Substitutions in a minibinder against a DUF2384 domain-containing protein from Georgenia yuyongxinii

Target sequence: MTQIEAWLLGEPPLHELVRLLNAHLGTTLVAALSGATVSTLAERWAVVDGLVPSPPEEERLRAAHRIWMQLAAAEGSDVARAWFIGTNPVLDGIAPVMALREGRTKDVQDAATAFTTGTWAD

Starting binder sequence: ISREKLKAWLKETIGAAIATKAGAEGTEKILLKLRKLTKGSEAAKEVEEAIKEVRVTINVMAEAYDFFSKLLNRL

Folding the sequences together gives this model.
């Protein structure tokens, strides 16, 4: 996606998206949810003219950003951050970070919607 | 979400993070032994990948524990 296309669609450039995710979730979680095994990749992705995530990594990062925005708007940053790393019964008891890492992007989006629209603690 | 439900969930999730991290650390120890036994075989590649994956789990759960504990203290 070009920089101009991203602005027209209201999405930030990928390095800005990663920078925002790093600020909210930390580089360990951002690297993990993307599928990486080296947490310093999340720092290198966040830099203008830095490394470019692979297409699967990019897909997971963009999904995480959309889900973050949905959750933070509904419950605030602390609850949203906790949600990403807490065990989730809708996701078979694993954390959303780990489900995203597995490529279960749709499942994680559905779990986020259930959390914001339903009773998740009952 | 109510304050009380959030507290209860954080306590439960802290427990889960501790247990998951400990289990992953145990698995890592077994995999490190297996790496020595499978050196030079077809299985060596899969064992190396399993070690990398279990270390991701360890690191994520350590991060989770730290964040959950700090959040719970602020409630």
């Amino acid at each position: 996606m070009t920089q101009i296309e991203a602005w027209l669609l209201g999405e930030p450039p990928l390095h800005e998206l990663v920078r925002l995710l790093n600020a909210h979730l930390g580089t360990t979680l951002v690297a993990a949810l993307s599928g990486a095994t080296v947490s310093t990749l999340a720092e290198r992705w966040a830099v203008v003219d830095g490394l470019v995530p692979s297409p699967p990594e990019e897909e997971r990062l963009r999904a995480a950003h959309r889900i973050w925005m949905q959750l933070a708007a509904a419950e605030g940053s602390d609850v949203a951050r906790a949600w990403f790393i807490g065990t989730n019964p809708v996701l078979d008891g694993i954390a959303p970070v780990m489900a995203l890492r597995e490529g279960r992007t749709k499942d994680v989006q559905d779990a986020a919607t259930a959390f914001t629209t339903g009773t998740w603690a009952d | 979400i109510s304050r009380e439900k959030l507290k209860a969930w954080l306590k439960e999730t802290i427990g889960a993070a501790i247990a998951t991290k400990a289990g992953a650390e145990g698995t890592e120890k077994i995999l490190l032994k297996l790496r020595k036994l499978t050196k030079g075989s077809e299985a060596a590649k899969e064992v190396e990948e399993a070690i990398k994956e279990v270390r991701v789990t360890i690191n994520v759960m350590a991060e989770a524990y730290d964040f959950f504990s700090k959040l719970l203290n602020r409630l």

The site comprised target helices bearing L29, A32, D78 to I85, M98 and R101, and loops bearing T37, G86, T87 and W120. The 75-residue binder met it mainly through helix 2, along with the beginning of helix 1. All structures and effects described here are unverified predictions from a model, not measurements. Each round was compared with the parent sequence, the best design up to that point. Substitutions always refer to the binder.

In round 1, the A16S/E53W variant was predicted to be a much weaker binder than the parent sequence. Binder A16 (helix 1) had only grazed target T87, whereas E53 (helix 2) had formed a salt bridge with target R101. Tryptophan cannot supply that charge pairing, but the variant could not be placed reliably, leaving the cause uncertain.

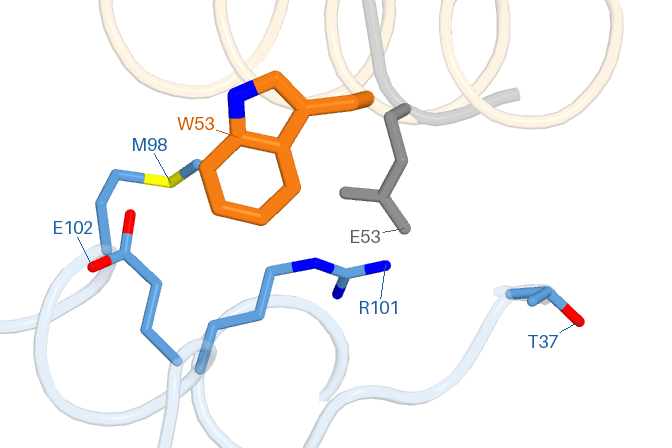
E53W near target T37, M98 and R101, with the old side chain gray, the new one orange and target residues blue. Here and below, any dashes link polar atoms that lie close in one sampled model; only those that persist from model to model count as bonds in the text.

With E53G and F67L introduced in round 2, predicted affinity fell. Glycine lost the salt bridge to target R101. Leucine, also on helix 2, kept the phenylalanine's packing against target R81, A82 and I85 but no longer reached D78. Either loss could have contributed.

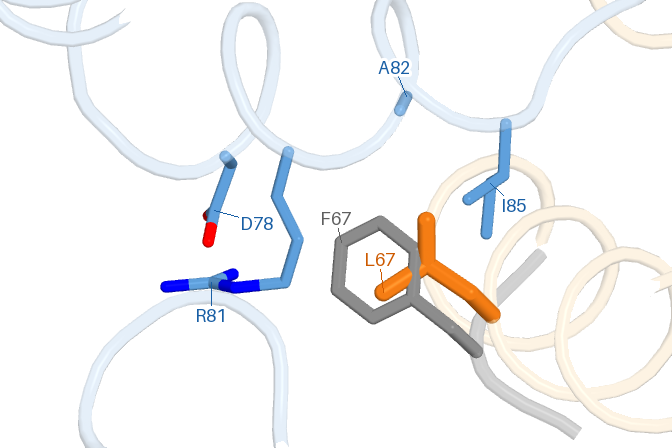
F67L beside target D78, R81, A82 and I85.

In round 3, F67Y with F68Y was modelled as affinity-reducing. Binder Y67 hydrogen-bonded to target D78 but lost packing on A82 and I85. Binder Y68 stayed against target A82 and I85 and hydrogen-bonded to the backbone of A82 and G86. Burying a hydroxyl means stripping water from it, a cost these bonds may not have repaid.

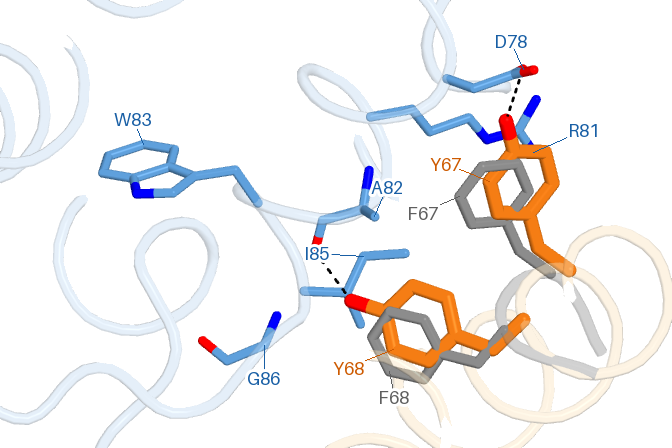
F67Y and F68Y with target D78, R81, A82, I85 and G86.

After T57F and V60I in round 4, computed binding deteriorated sharply. On helix 2, binder T57 had lightly brushed target M98, and V60 had rested on L29 and M98. Both replacements were larger and may have crowded this surface, although no dependable complex emerged to show it.

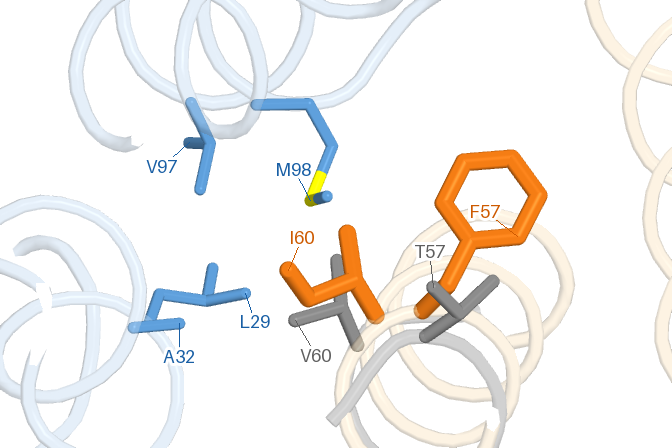
T57F and V60I near target L29, A32, V97 and M98.

The F67H/F68W variant of round 5 was predicted to bind more weakly than the parent sequence. Binder H67 gave up packing on target D78 and hydrogen-bonded to R81, while W68 covered A82, I85 and G86 as phenylalanine had. The bulkier ring thus found no new partner, and the more polar histidine may also have carried a cost.

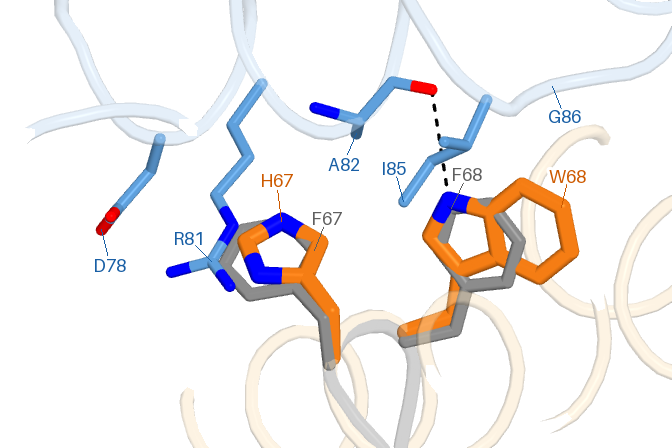
F67H and F68W with target D78, R81, A82, I85 and G86.

With K5Y and W9S introduced into helix 1 in round 6, modelled affinity dropped. Binder K5 had touched target A121 and paired with D122, and W9 had spread across A82, W83, G86 and W120. Neither replacement held a lasting contact, and binder F67 and L71 also left target D78. Removing the broad indole surface was a plausible cause.

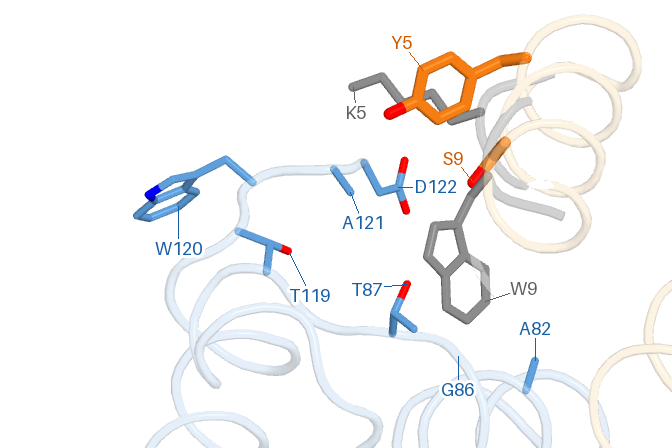
K5Y and W9S near target A82, G86, W120, A121 and D122.

In round 7, K36E with F67Y was predicted to be affinity-neutral. Binder position 36 (helix 1) did not engage the target with either charge. This time Y67 hydrogen-bonded to target D78 while keeping its packing on R81, A82 and I85. Tyrosine therefore seemed acceptable here, which cast suspicion on F68Y, or the combination, in round 3.

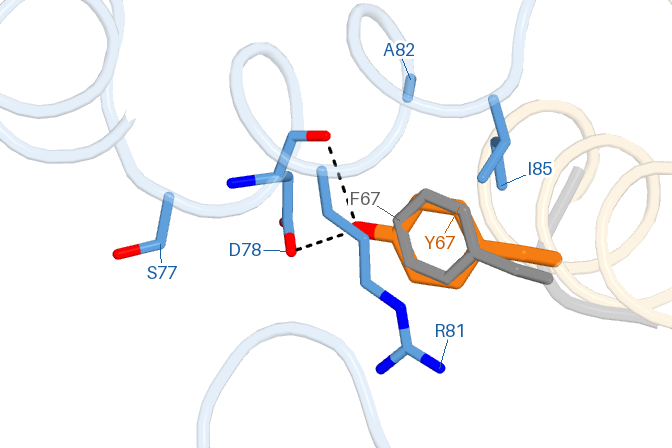
F67Y beside target D78, R81, A82 and I85.

After I1E and R74A in round 8, computed binding remained comparable. The binder's N-terminal residue lost its packing on target V79 and W120, and position 74 (helix 2) lost its salt bridge to D78. Binder W9 also parted from target A82, W83 and W120. New contacts, from binder T13 to target T87 and binder E63 to target T28, may have compensated.

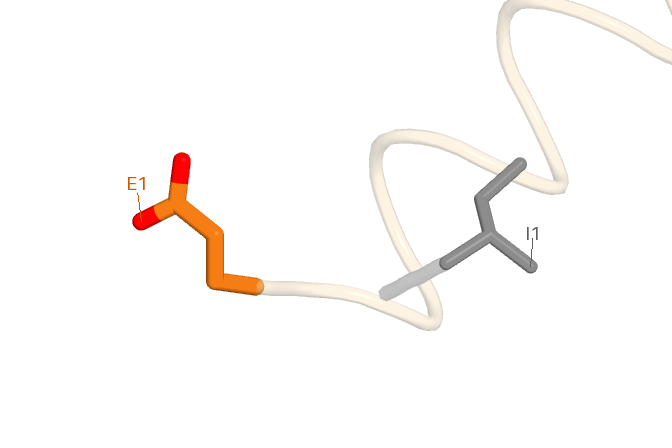
I1E, with the old binder laid onto the new pose and no target residue close enough to be drawn.

The E53Y/E63N variant of round 9 was predicted to be a far weaker binder than the parent sequence. It removed the charge facing target R101 and shortened the helix 2 side chain lying on target L29. No trustworthy arrangement was obtained. As in round 1, this accompanied an aromatic residue at binder position 53, suggesting that bulk there was poorly accommodated.

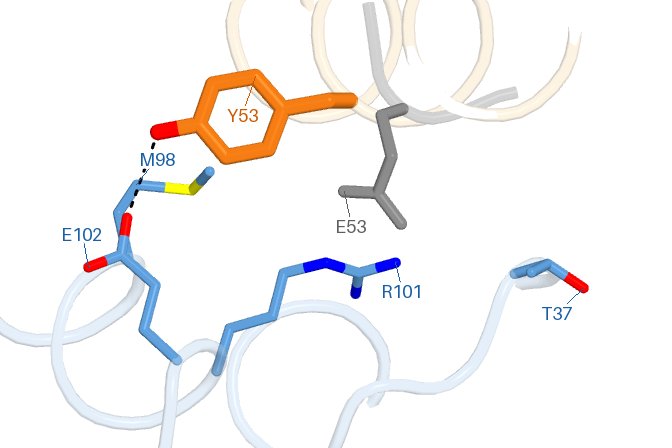
E53Y near target T37, M98, R101 and E102.

With K5R and T13S introduced in round 10, predicted affinity rose substantially. Binder R5 lay against target D122 without the lysine's salt bridge, and S13 (helix 1) only skimmed target G86 and T87, where threonine had packed on G86. Binder E63 gained a salt bridge to target R81, while I1 left W120. These contacts did not readily explain so large a gain. The variant became the parent sequence.

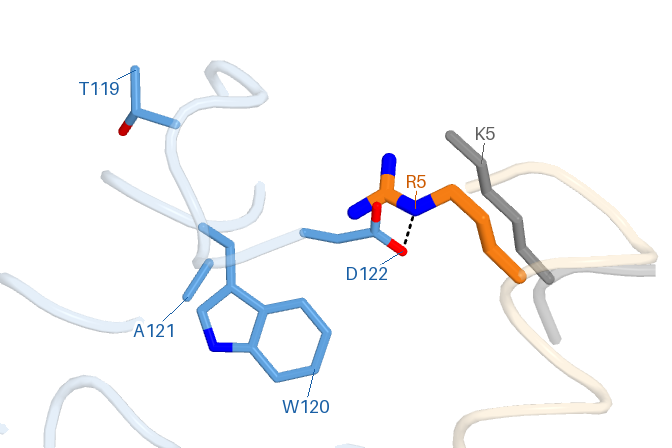
K5R near target W120, A121 and D122.

In round 11, G15E with F68L was modelled as affinity-enhancing. Binder position 15 (helix 1) stayed clear of the target, though glutamate generally favors a helix more than glycine does. Binder L68 kept target A82 and I85 but released G86, and binder S13 now packed on G86 and hydrogen-bonded to T87. The smaller leucine may have let helix 1 settle against this loop. Both substitutions were carried forward.

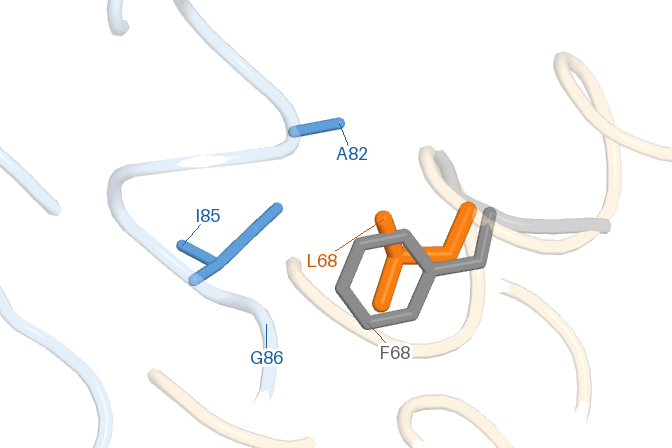
F68L beside target A82, I85 and G86.

After R5A and L68N in round 12, computed binding deteriorated. Binder R5 had by then only a glancing contact with target A121, which alanine lost. N68 still met target A82 and I85, but placed a polar amide on nonpolar side chains. Binder W9 and S13 also lost their hydrogen bonds to the backbone of target T87, another possible cost.

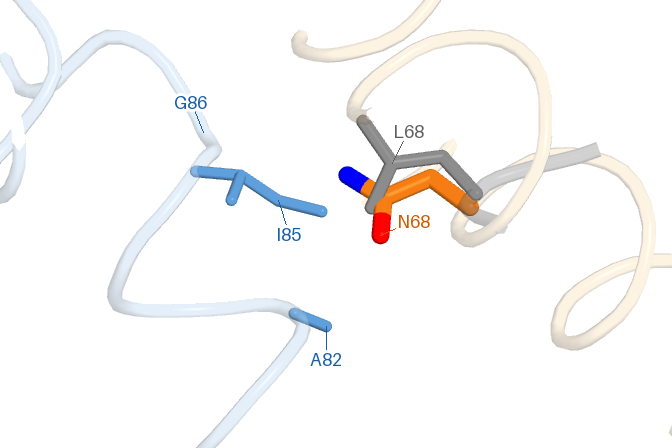
L68N beside target A82, I85 and G86.

The E49N/E53N variant of round 13 was predicted to bind about as well as the parent sequence. Binder position 49 (helix 2) made no persistent contact either way. N53 replaced the salt bridge to target R101 with a hydrogen bond, so a neutral polar partner appeared sufficient, even with the bridge from binder E63 to target R81 gone. The parent sequence was retained.

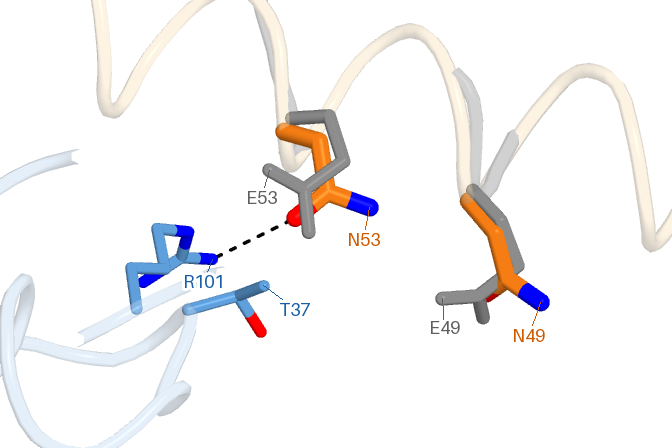
E49N and E53N with target T37 and R101.

With R5P and V60T introduced in round 14, modelled affinity held steady. Binder P5 made no stable contact, which argued against a need for arginine there. T60, similar in shape to valine but more polar, kept target M98 and lost L29. Preserving size may have mattered more at this position than preserving every nonpolar contact.

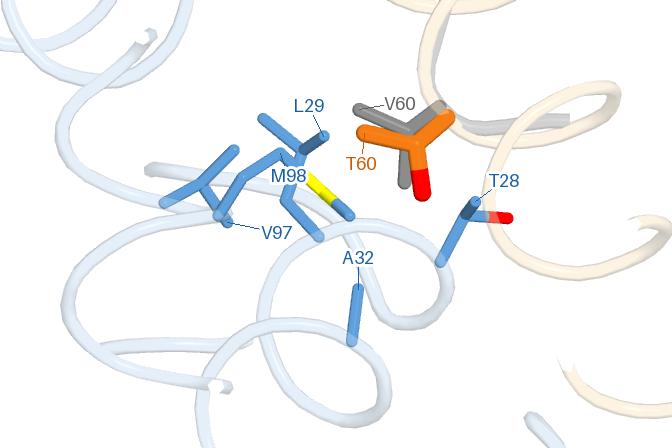
V60T near target L29, A32, V97 and M98.

In round 15, N59D with E63D was predicted to be affinity-neutral. Binder position 59 (helix 2) remained at the fringe of target T28. Although shorter than glutamate, D63 still packed on target L29 and paired with R81, consistent with the unchanged outcome.

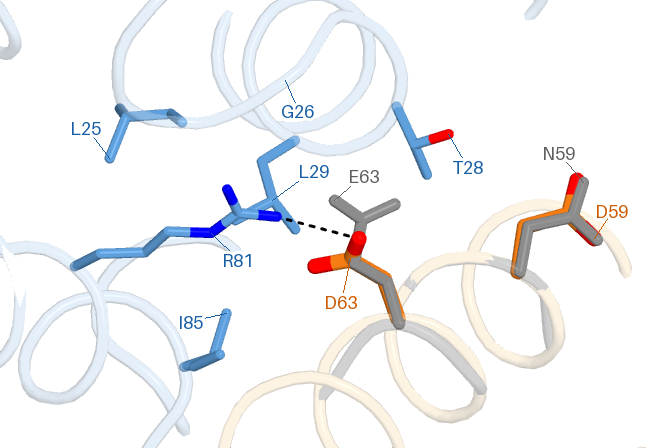
N59D and E63D with target T28, L29 and R81.

After R5N and S13T in round 16, computed binding worsened. Binder N5 grazed target A121 much as arginine had. T13 still packed on target G86 but lacked serine's hydrogen bonds to T87, and binder W9 lost its contacts with G86 and the T87 backbone. Threonine's extra methyl group probably hindered a close approach to the loop, which would also fit round 10.

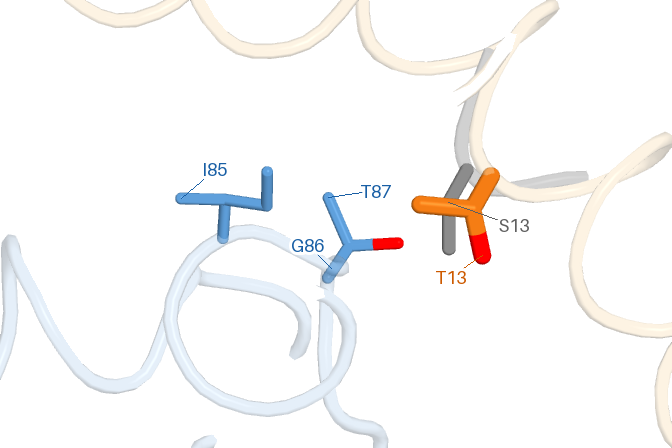
S13T beside target I85, G86 and T87.

The A16R/A64L variant of round 17 was predicted to bind much more weakly than the parent sequence. Binder R16 packed on target T87 and G93 and hydrogen-bonded to the G93 backbone, while L64 (helix 2) added target L29 to alanine's contact with I85. However, binder W9 left target G86 and binder V56 left target A32. The larger side chains may have wedged the proteins apart.

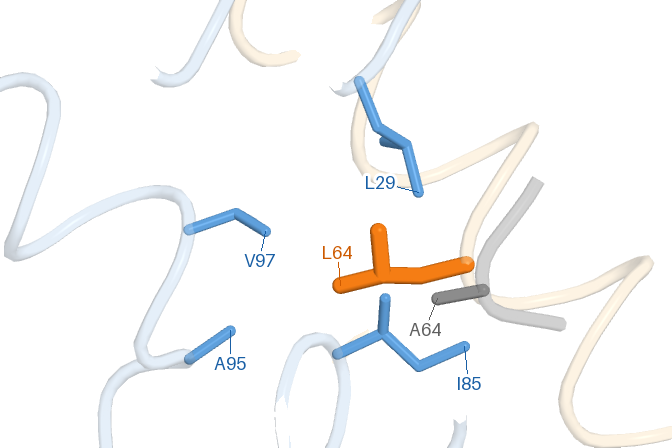
A64L near target L29, I85, A95 and V97.

With E53D and L71V introduced in round 18, predicted affinity was essentially unchanged. Binder D53 preserved the salt bridge to target R101. V71 (helix 2) scarcely reached target D78, on which leucine had packed, and binder V60 lost target M98. Both shorter side chains appeared tolerable.

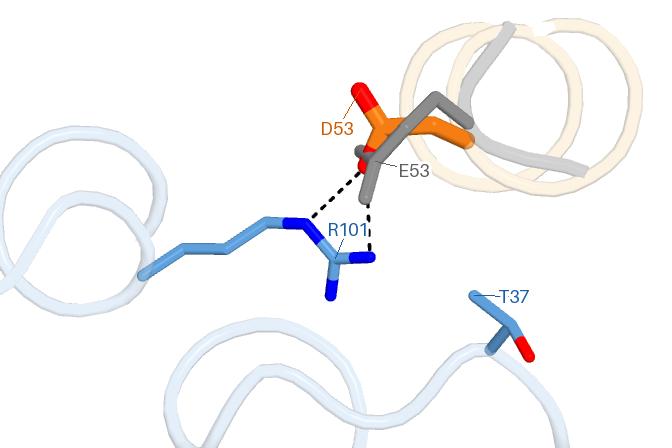
E53D with target T37 and R101.

In round 19, F67I with R74I was modelled as affinity-neutral. Binder I67 kept target R81 and I85 while losing D78 and A82. I74 could not pair with target D78, and the bridge from binder E63 to target R81 also disappeared. An aromatic ring at 67 thus seemed unnecessary, making E53G the likelier liability in round 2.

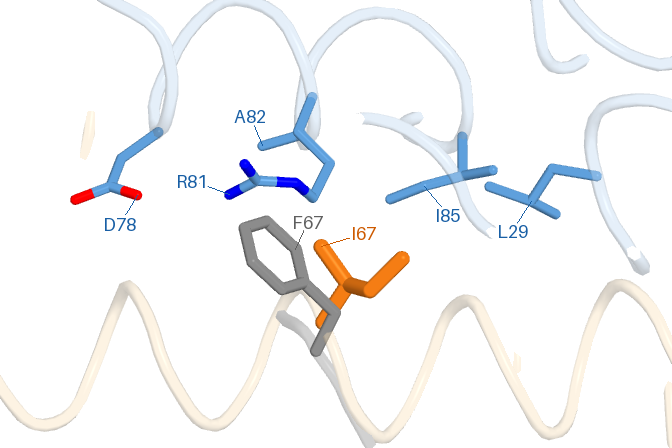
F67I near target D78, R81, A82 and I85.

The best design overall came from round 11 and carried K5R, T13S, G15E and F68L. Its interface was modelled with confidence, and it was predicted to bind far more strongly than the starting binder.

Final binder sequence: ISRERLKAWLKESIEAAIATKAGAEGTEKILLKLRKLTKGSEAAKEVEEAIKEVRVTINVMAEAYDFLSKLLNRL

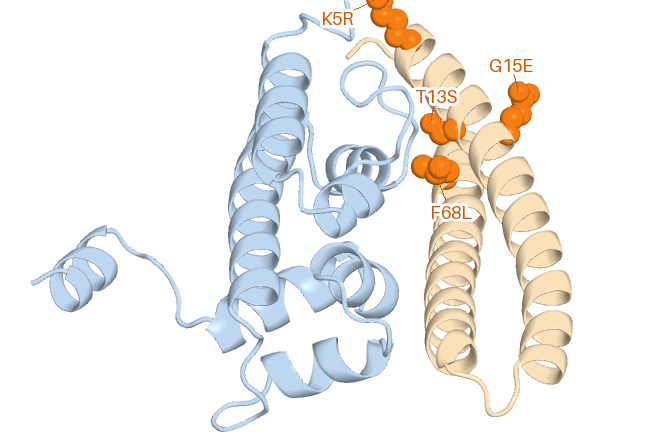
The final complex, with the target pale blue, the binder pale orange and side chains that differ from the start as orange spheres.

Since substitutions came in pairs, preferences at single positions remained inferences. The predictions favored a binder covering target A82 and I85 with a medium-sized nonpolar residue at 68, leucine in the best design, beside a largely nonpolar residue at 67, where phenylalanine, tyrosine or isoleucine served. At the target G86–T87 loop they favored binder W9 for broad packing and serine at 13 for close hydrogen bonding. Target R101 was best met by glutamate, aspartate or asparagine at binder position 53, and the surface formed by target L29, A32, I85 and M98 by compact residues such as binder V56, V60 and A64.

The predictions disfavored aromatic residues or glycine at binder position 53, larger or polar replacements at 68, serine at 9, threonine at 13, and paired increases in bulk at 57 and 60 or at 16 and 64. Salt bridges from binder positions 5, 63 and 74 appeared dispensable, and extra hydrogen bonds offered no predicted benefit when close packing was lost.